Q: A glycine on one of the target's strands offers its backbone to the binder. The target is a bacterial protein with a flavin reductase-like domain, and its sequence is: MTNTELGPEALSIDERTQFRQAVSQFATGIAVVSVQAENTAEVHGMTINSFTSVSLDPPTVLISLKSGRTHGLIRNHLRFGVSVLHDEQVGLSALFSGKAPADSRPEFVVPNHSPVLRSALAWFECEVQQQVDIHDHTLFIARVTASGCVQGAPLLFFSSRYHRRQSWS

The starting design, a 74-residue minibinder, is: SDAELAGDPDTYTVVFEMNPLFTEGYTDAEKRAAAKRTARALAPAALKPAEGYKHIRIVVEYDDKKVVLIHRQN

Structure prediction before any mutation:
């Protein structure tokens, strides 16, 4: 049996696909990152799953964002909000999957400096302390200046699919 | 028009970037449909903070394209 050596491009494509599949096995919540453009009545946002708590004291979180409009505003303003989605807020995310969610009334509010969704499972107001550019993404490490949460179940992302509490029990 | 409302001081705007992570494998038509649904889902989020503005403008961006929803207030 003769072995065929794979070219660098074939391995790169296969490795990229395998990596993406493997990463999808790490279940996450889903959040909205939001920022208000300076001197405007304009809120910018993006759905992410790249949210991590880093430290309790001082309270510190990390997000990873690809270059883009929301990314650029955070780099400029050094402030942003994060809203962790409730499983009943599938409308903001799962409308991409075509399933109709239970009614949830999202409302942008600004507790002190950054927009967050009032009805989110949890929300965080963040001030950037450090940013690290990695390829086409930036890691924003941020001090949490205010936060809140409510009782409920998260919207989950696993195996490239949305999941709600009922799907898992 | 959308061009006239961009930057208008009487318009409250939400600009939402669709993250391609959540639309992997979608056709362009499916992405556009998702963008329309996202815009409709975001519109209620703007109602309270947009009190006192003449217009609400929701822009959902995907693949260098966009869907715009405009609501005029009394």
């Amino acid at each position: 049996m003769t072995n065929t050596e794979l070219g660098p491009e074939a391995l790169s494509i296969d490795e990229r696909t395998q990596f993406r599949q493997a990463v999808s096995q790490f279940a996450t919540g889903i959040a909205v990152v939001s920022v208000q453009a300076e001197n405007t009545a304009e809120v910018h946002g993006m759905t992410i799953n790249s949210f991590t708590s880093v430290s309790l004291d001082p309270p510190t979180v990390l997000i990873s964002l690809k270059s883009g409009r929301t990314h650029g505003l955070i780099r400029n303003h050094l402030r942003f909000g994060v809203s962790v989605l409730h499983d009943e807020q599938v409308g903001l995310s799962a409308l991409f999957s075509g399933k109709a969610p239970a009614d949830s009334r999202p409302e942008f509010v600004v507790p002190n400096h950054s927009p967050v969704l009032r009805s989110a499972l949890a929300w965080f107001e963040c001030e950037v302390q450090q940013q690290v550019d990695i390829h086409d993404h930036t890691l924003f490490i941020a001090r949490v200046t205010a936060s809140g949460c409510v009782q409920g179940a998260p919207l989950l992302f696993f195996s490239s699919r949305y999941h709600r509490r009922q799907s898992w029990s | 028009s959308d061009a006239e409302l961009a930057g208008d001081p009487d318009t409250y705007t939400v600009v939402f970037e669709m993250n391609p992570l959540f639309t992997e494998g979608y056709t362009d038509a499916e992405k556009r449909a998702a963008a329309k649904r996202t815009a409709r889902a975001l519109a209620p989020a703007a109602l309270k903070p947009a009190e006192g503005y003449k217009h609400i403008r929701i822009v959902v961006e995907y693949d260098d394209k966009k869907v715009v929803l405009i609501h005029r207030q009394n």

How do they meet?

A: All structures and binding effects here are computed, not measured. The binder's first strand pairs with the target's backbone at Ala41, Val43 and that glycine, Gly45. The following loop reaches a largely hydrophobic patch around target Phe157, and the binder's helix lies against target Leu92 and Pro106 to Phe108. Each round mutates the template, the best design so far.

Q: In the model, do Y12W, R37L and A45M tighten or loosen the complex?

A: They loosen it. On the binder's strand, Trp12 adds target Val43 to the tyrosine's contact with target Ala41. On the helix, Leu37 settles against target Leu95, while Met45 reaches target Leu117 but gives up the alanine's backbone hydrogen bonds to target Pro106 and Phe108. That loss may outweigh the added packing, though no mutation is isolated.

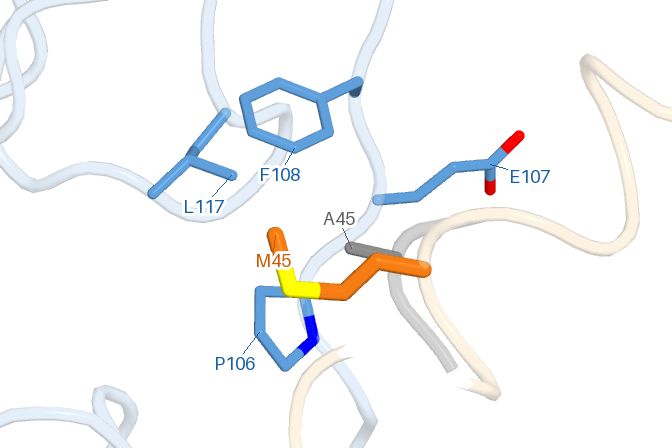
A45M beside target Pro106, Glu107, Phe108 and Leu117, with the old side chain gray, the new one orange and the target's residues blue. Only one of the repeated predictions is pictured each time, with dashes for its possible hydrogen bonds; the description keeps to bonds found in a majority of the models.

Q: Would the binder be predicted to bind better or worse after A34S?

A: Neither; it should be similar. The helix alanine only grazes target Leu95, and serine makes no lasting contact, so little seems at stake.

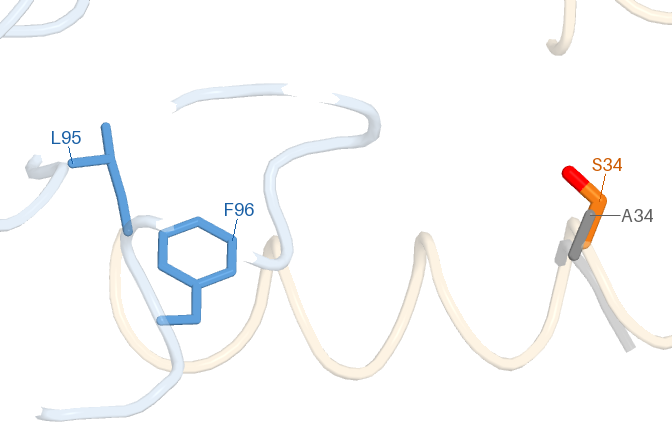
A34S near target Leu95 and Phe96.

Q: What is the expected outcome of F16Y with R37V?

A: Binding is likely comparable to the template's. Binder Phe16, on the pairing strand, rests against target Val32, Gly45, Met46 and Thr47. Tyrosine loses Val32 but hydrogen-bonds to target Thr47 and the backbone of target Leu92, perhaps an even trade. Binder Val37, like the arginine, only brushes the target.

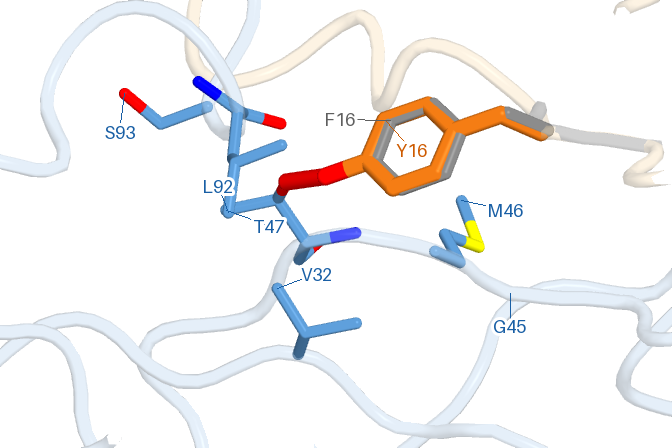
F16Y among target Val32, Met46, Thr47 and Leu92.

Q: If the binder carried Y12H, E17D and E24Y, would its predicted binding get stronger?

A: No, it would weaken greatly, and the model cannot place the binder reliably. In the template, binder Glu17 ends the pairing strand and hydrogen-bonds to target Thr70 and the backbone of target Arg69 and Thr70. Aspartate, one carbon shorter, may not reach. But the binder also loses Tyr12 and the salt bridge from Glu24 to target Arg20, so the cause is uncertain.

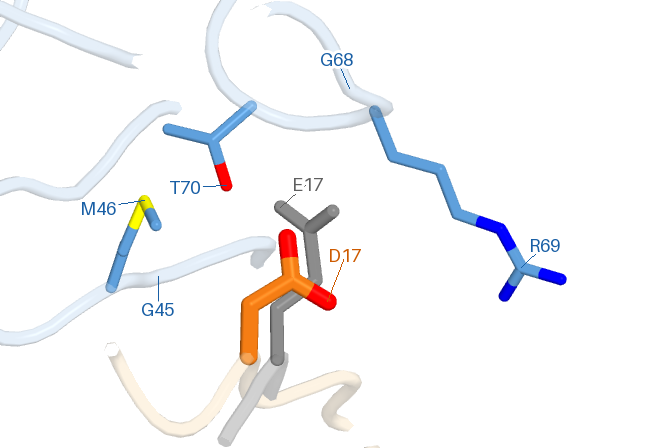
E17D with target Gly45, Met46, Arg69 and Thr70.

Q: Do V14I, F16H and N19Y tighten or loosen the modelled complex?

A: They loosen it sharply. Binder Ile14 touches target Phe108, as valine does. The smaller, more polar His16 hydrogen-bonds to target Thr47 but leaves target Val32. In the binder's loop, Tyr19 stays against target Met46 but lacks asparagine's hydrogen bond to the target's Thr47 backbone. Either loss could contribute.

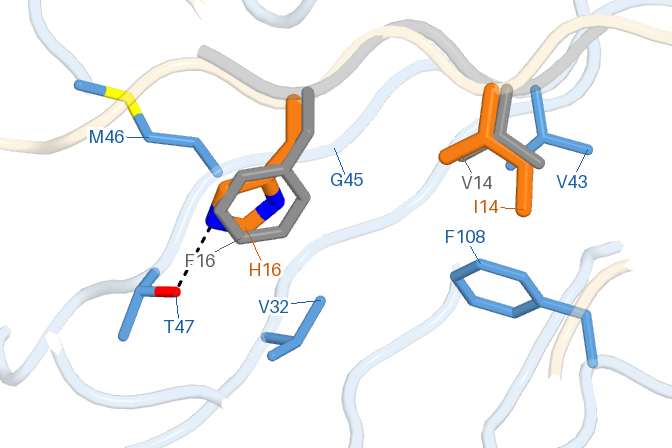
F16H and V14I near target Val32, Met46, Thr47 and Phe108.

Q: Is binding predicted to be better or worse after F22N, A45M and P49S?

A: Much worse, apparently. The binder's loop residue Phe22 nestles among target Ile30, Thr47, Ile48, Asn49, Phe157 and Tyr162. Asparagine hydrogen-bonds to Thr47 and Tyr162 but abandons the rest, probably a poor exchange in such a greasy patch. On the helix, Met45 again loses the alanine's backbone bonds, while Ser49 gains a hydrogen bond to the backbone of target Phe108.

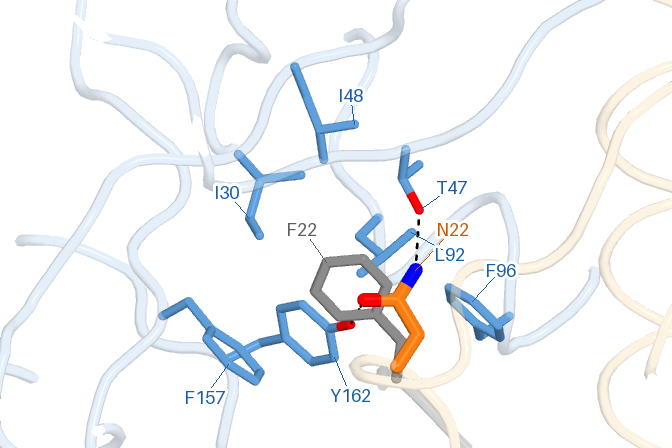
F22N among target Ile30, Thr47, Ile48, Phe157 and Tyr162.

Q: How are V14D, E17R and L42V expected to compare with the template?

A: Binding is likely severely impaired, and no dependable arrangement emerges. On the binder, Asp14 puts a charge where valine meets target Phe108, Arg17 brings a positive charge toward target Arg69, and Val42 shortens the helix side chain touching target Leu92. Any of these could be harmful.

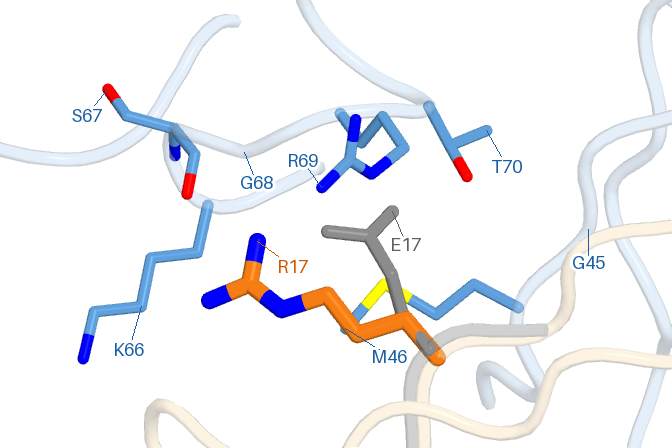
E17R, with the variant laid onto the template's pose, near target Gly68, Arg69 and Thr70.

Q: Would Y12L, A41F and A45M strengthen predicted binding?

A: No, they would weaken it. Binder Phe41 presses against target Gly91, Leu92 and Pro106, where alanine has only glancing contact. Leu12 still touches target Ala41, but binder Thr13 loses its backbone bond to that residue, and Met45 again lacks the alanine's backbone bonds. Extra bulk on the helix may disturb the binder's seating.

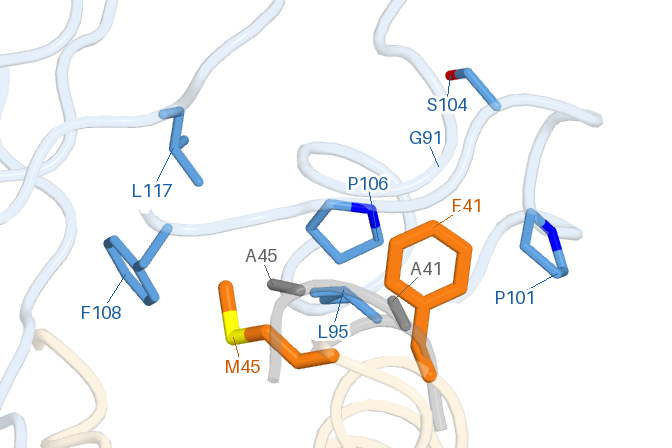
A45M and A41F near target Gly91, Pro106, Phe108 and Leu117.

Q: In the model, does F16W tighten or loosen the complex?

A: It tightens it, and this becomes the template. Tryptophan keeps phenylalanine's contacts with target Val32, Gly45 and Met46 and drops Thr47. Its broader ring may fill this mostly nonpolar space better, though the contacts alone do not explain the gain.

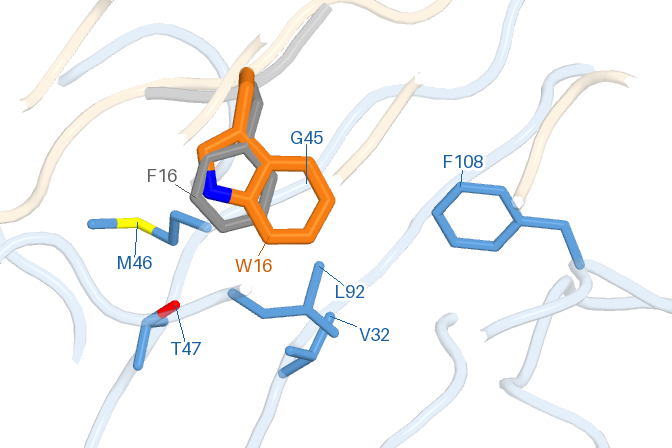
F16W among target Val32, Gly45, Met46 and Thr47.

Q: Would predicted binding be better or worse after V15I, E24F and A41V?

A: Neither; it should be similar. Binder Ile15 preserves the strand pairing and lies against target Glu42 and His44, though it leaves target Arg69. Binder Val41 extends the alanine's contact with target Gly91 to Leu92 and Pro106. Phe24 still touches target Arg20 but cannot form the salt bridge. Gains and losses may cancel.

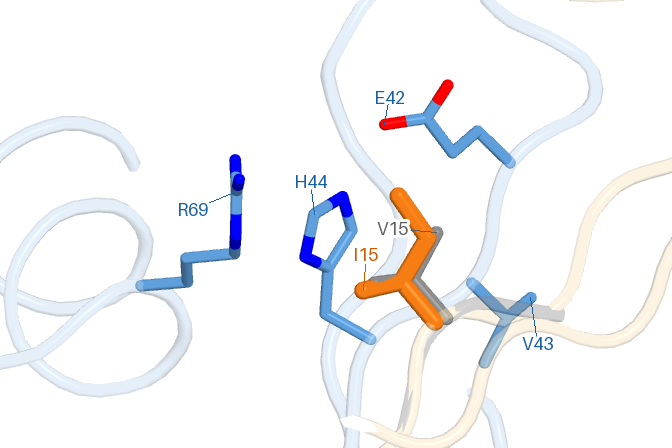
V15I beside target Glu42, Val43, His44 and Arg69.

Q: What is expected from V14I, E17F and T38D?

A: Binding is likely far poorer than the template's. Binder Phe17 keeps the backbone bond to target Gly45, but its ring cannot replace glutamate's hydrogen bonds to target Arg69 and Thr70. Ile14 still meets target Phe108, while Asp38 brings a charge against target Leu92, and the helix contacts shift. Every replacement of Glu17 accompanies a large drop, which suggests it matters, though it never changes alone.

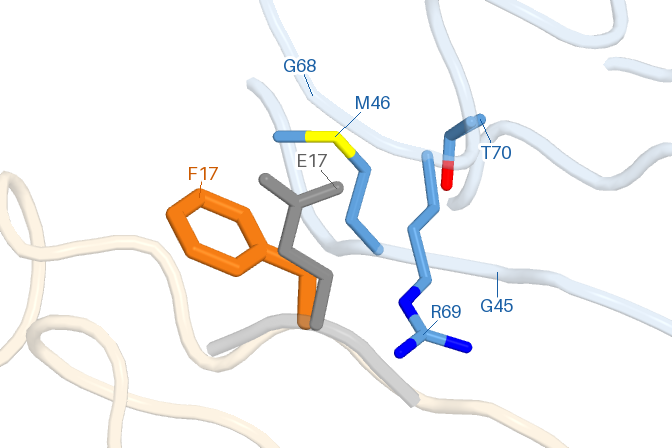
E17F near target Gly45, Met46, Arg69 and Thr70.

Q: If the binder carried Y12R, would its modelled binding get stronger?

A: No, it would weaken. Arginine hydrogen-bonds to the backbone of target Ala41 where tyrosine lies against that residue, and binder Thr13 loses its own backbone bond there. Binder Val14 and Leu21 also leave target Phe108 and Phe157. The flexible, charged side chain seems to support this end of the strand less well than the ring.

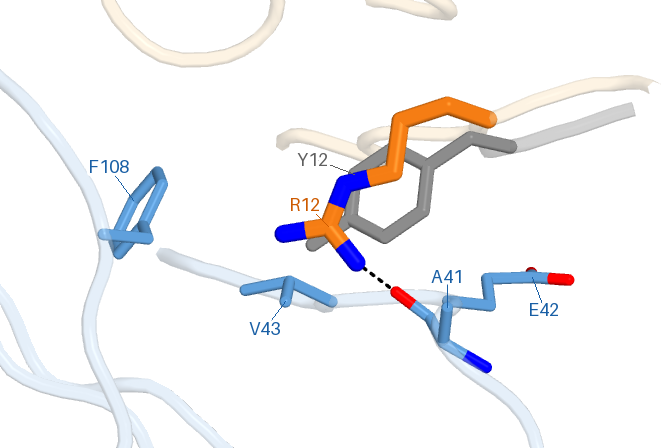
Y12R near target Ala41, Glu42 and Val43.

Q: Do E24K, L42G and K48R tighten or loosen the computed complex?

A: They loosen it. Binder Arg48 gains a salt bridge with target Glu107, which the lysine simply rests against, but Lys24 replaces the bridge to target Arg20 with a like charge. Gly42 removes the leucine's packing against target Leu92 and Phe108, and glycine can destabilize a helix. Binder Trp16 also loses target Met46. The blame cannot be apportioned.

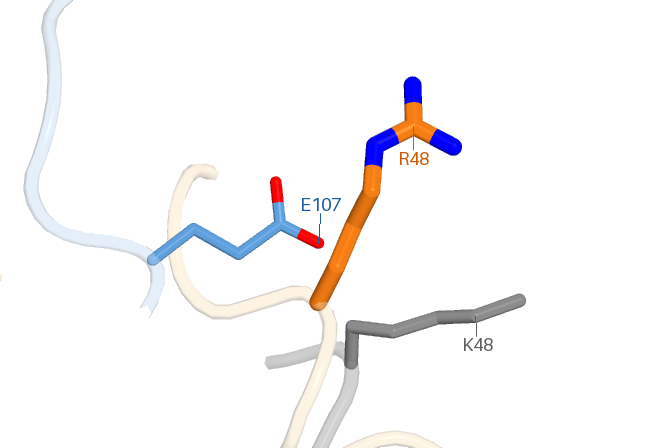
K48R beside target Glu107.

Q: Is binding predicted to be better or worse after Y12F, V15I and A41V?

A: Better, and all three enter the template. Binder Phe12 touches target Val43 as well as Ala41. Ile15 keeps the pairing and target His44 while shedding Glu42 and Arg69, and Val41 adds target Leu92. Binder Arg37 gains a hydrogen bond to the backbone of target Leu95. V15I and A41V are neutral alongside E24F, so either Phe12 helps or keeping Glu24 lets their benefit show.

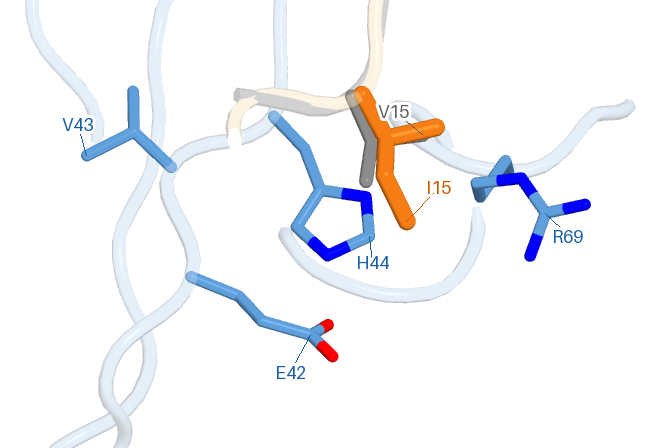
V15I with target Glu42, Val43, His44 and Arg69.

Q: What is the expected outcome of L21I with P44G?

A: Binding is likely improved, and both are carried forward. In the binder's loop, Ile21 only skims target Asn49 and Phe157, whereas leucine rests against Phe157. In the helix, Gly44 grazes target Pro106 just as proline does. Binder Glu17 regains a contact with target Gly68. Removing proline might relax the helix, but the contacts offer no clear explanation.

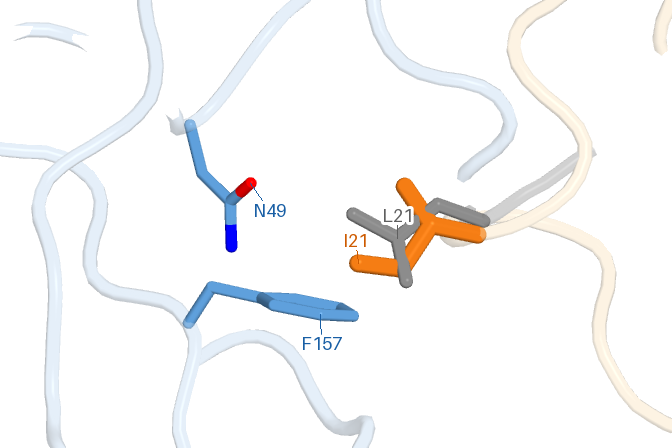
L21I near target Asn49 and Phe157.

Q: Would F22L, E24K and V41A make predicted binding stronger?

A: No, it would stay about the same, and the template is retained. Binder Leu22 covers most of phenylalanine's patch and forms a backbone hydrogen bond to target Tyr162. Binder Ala41 keeps valine's contacts with target Gly91 and Leu92. Lys24 loses the salt bridge to target Arg20 and a hydrogen bond to target Ser160, so these seem dispensable here, unless new contacts, such as binder Tyr26 with target Ala94, compensate.

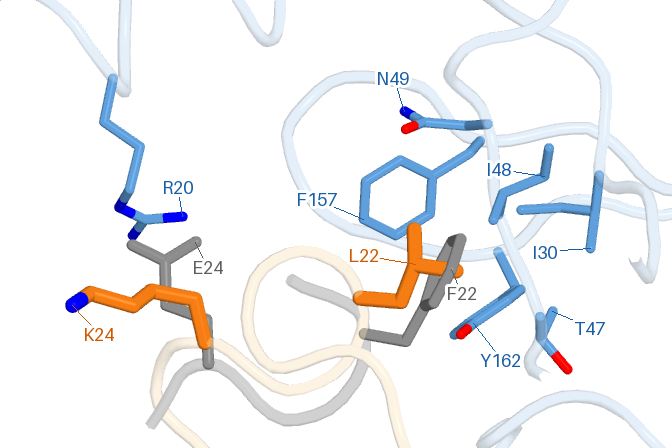
F22L and E24K near target Arg20, Ile30, Phe157 and Tyr162.

Q: Which design is best overall?

A: The one carrying Y12F, V15I, F16W, L21I, A41V and P44G. It is predicted to bind far better than the start, with a confidently modelled interface. Its sequence is: SDAELAGDPDTFTVIWEMNPIFTEGYTDAEKRAAAKRTARVLAGAALKPAEGYKHIRIVVEYDDKKVVLIHRQN

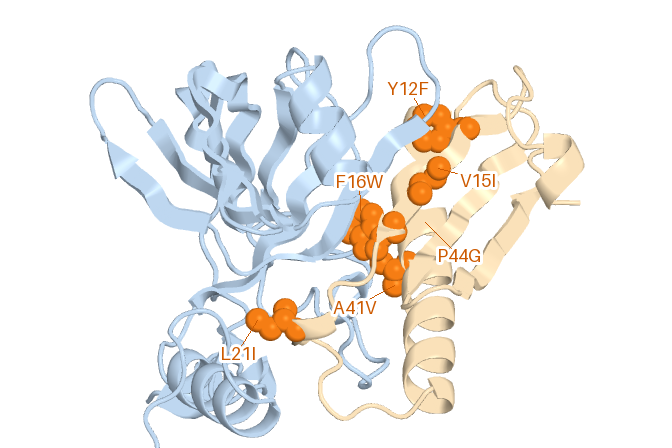
The whole final complex, with the target pale blue, the binder pale orange and the side chains that differ from the start as orange spheres.

Q: What does this target want from a binder?

A: The predictions favor a strand paired with target Ala41, Val43 and Gly45. Along it, they favor phenylalanine at binder position 12, valine or isoleucine at 15, and glutamate at 17 to hydrogen-bond with target Arg69 and Thr70. Tryptophan at 16, against target Val32 and Met46, is the only gain isolated to one mutation.

In the binder's loop, they favor Asn19 for the target's Thr47 backbone and a hydrophobic residue at 22, phenylalanine or leucine, for the patch around target Ile30 and Phe157. Position 24 is more forgiving. Isoleucine at 21 and glycine at 44 are favored as a pair. The helix does best with alanine or valine at 41, leucine at 42 against target Leu92 and Phe108, and a small alanine at 45, close to the target's backbone.

The predictions disfavor arginine at binder position 12. On the less direct evidence of combined mutations, they also argue against replacing Glu17, putting asparagine at 22, shrinking Leu42 or crowding position 45 with methionine.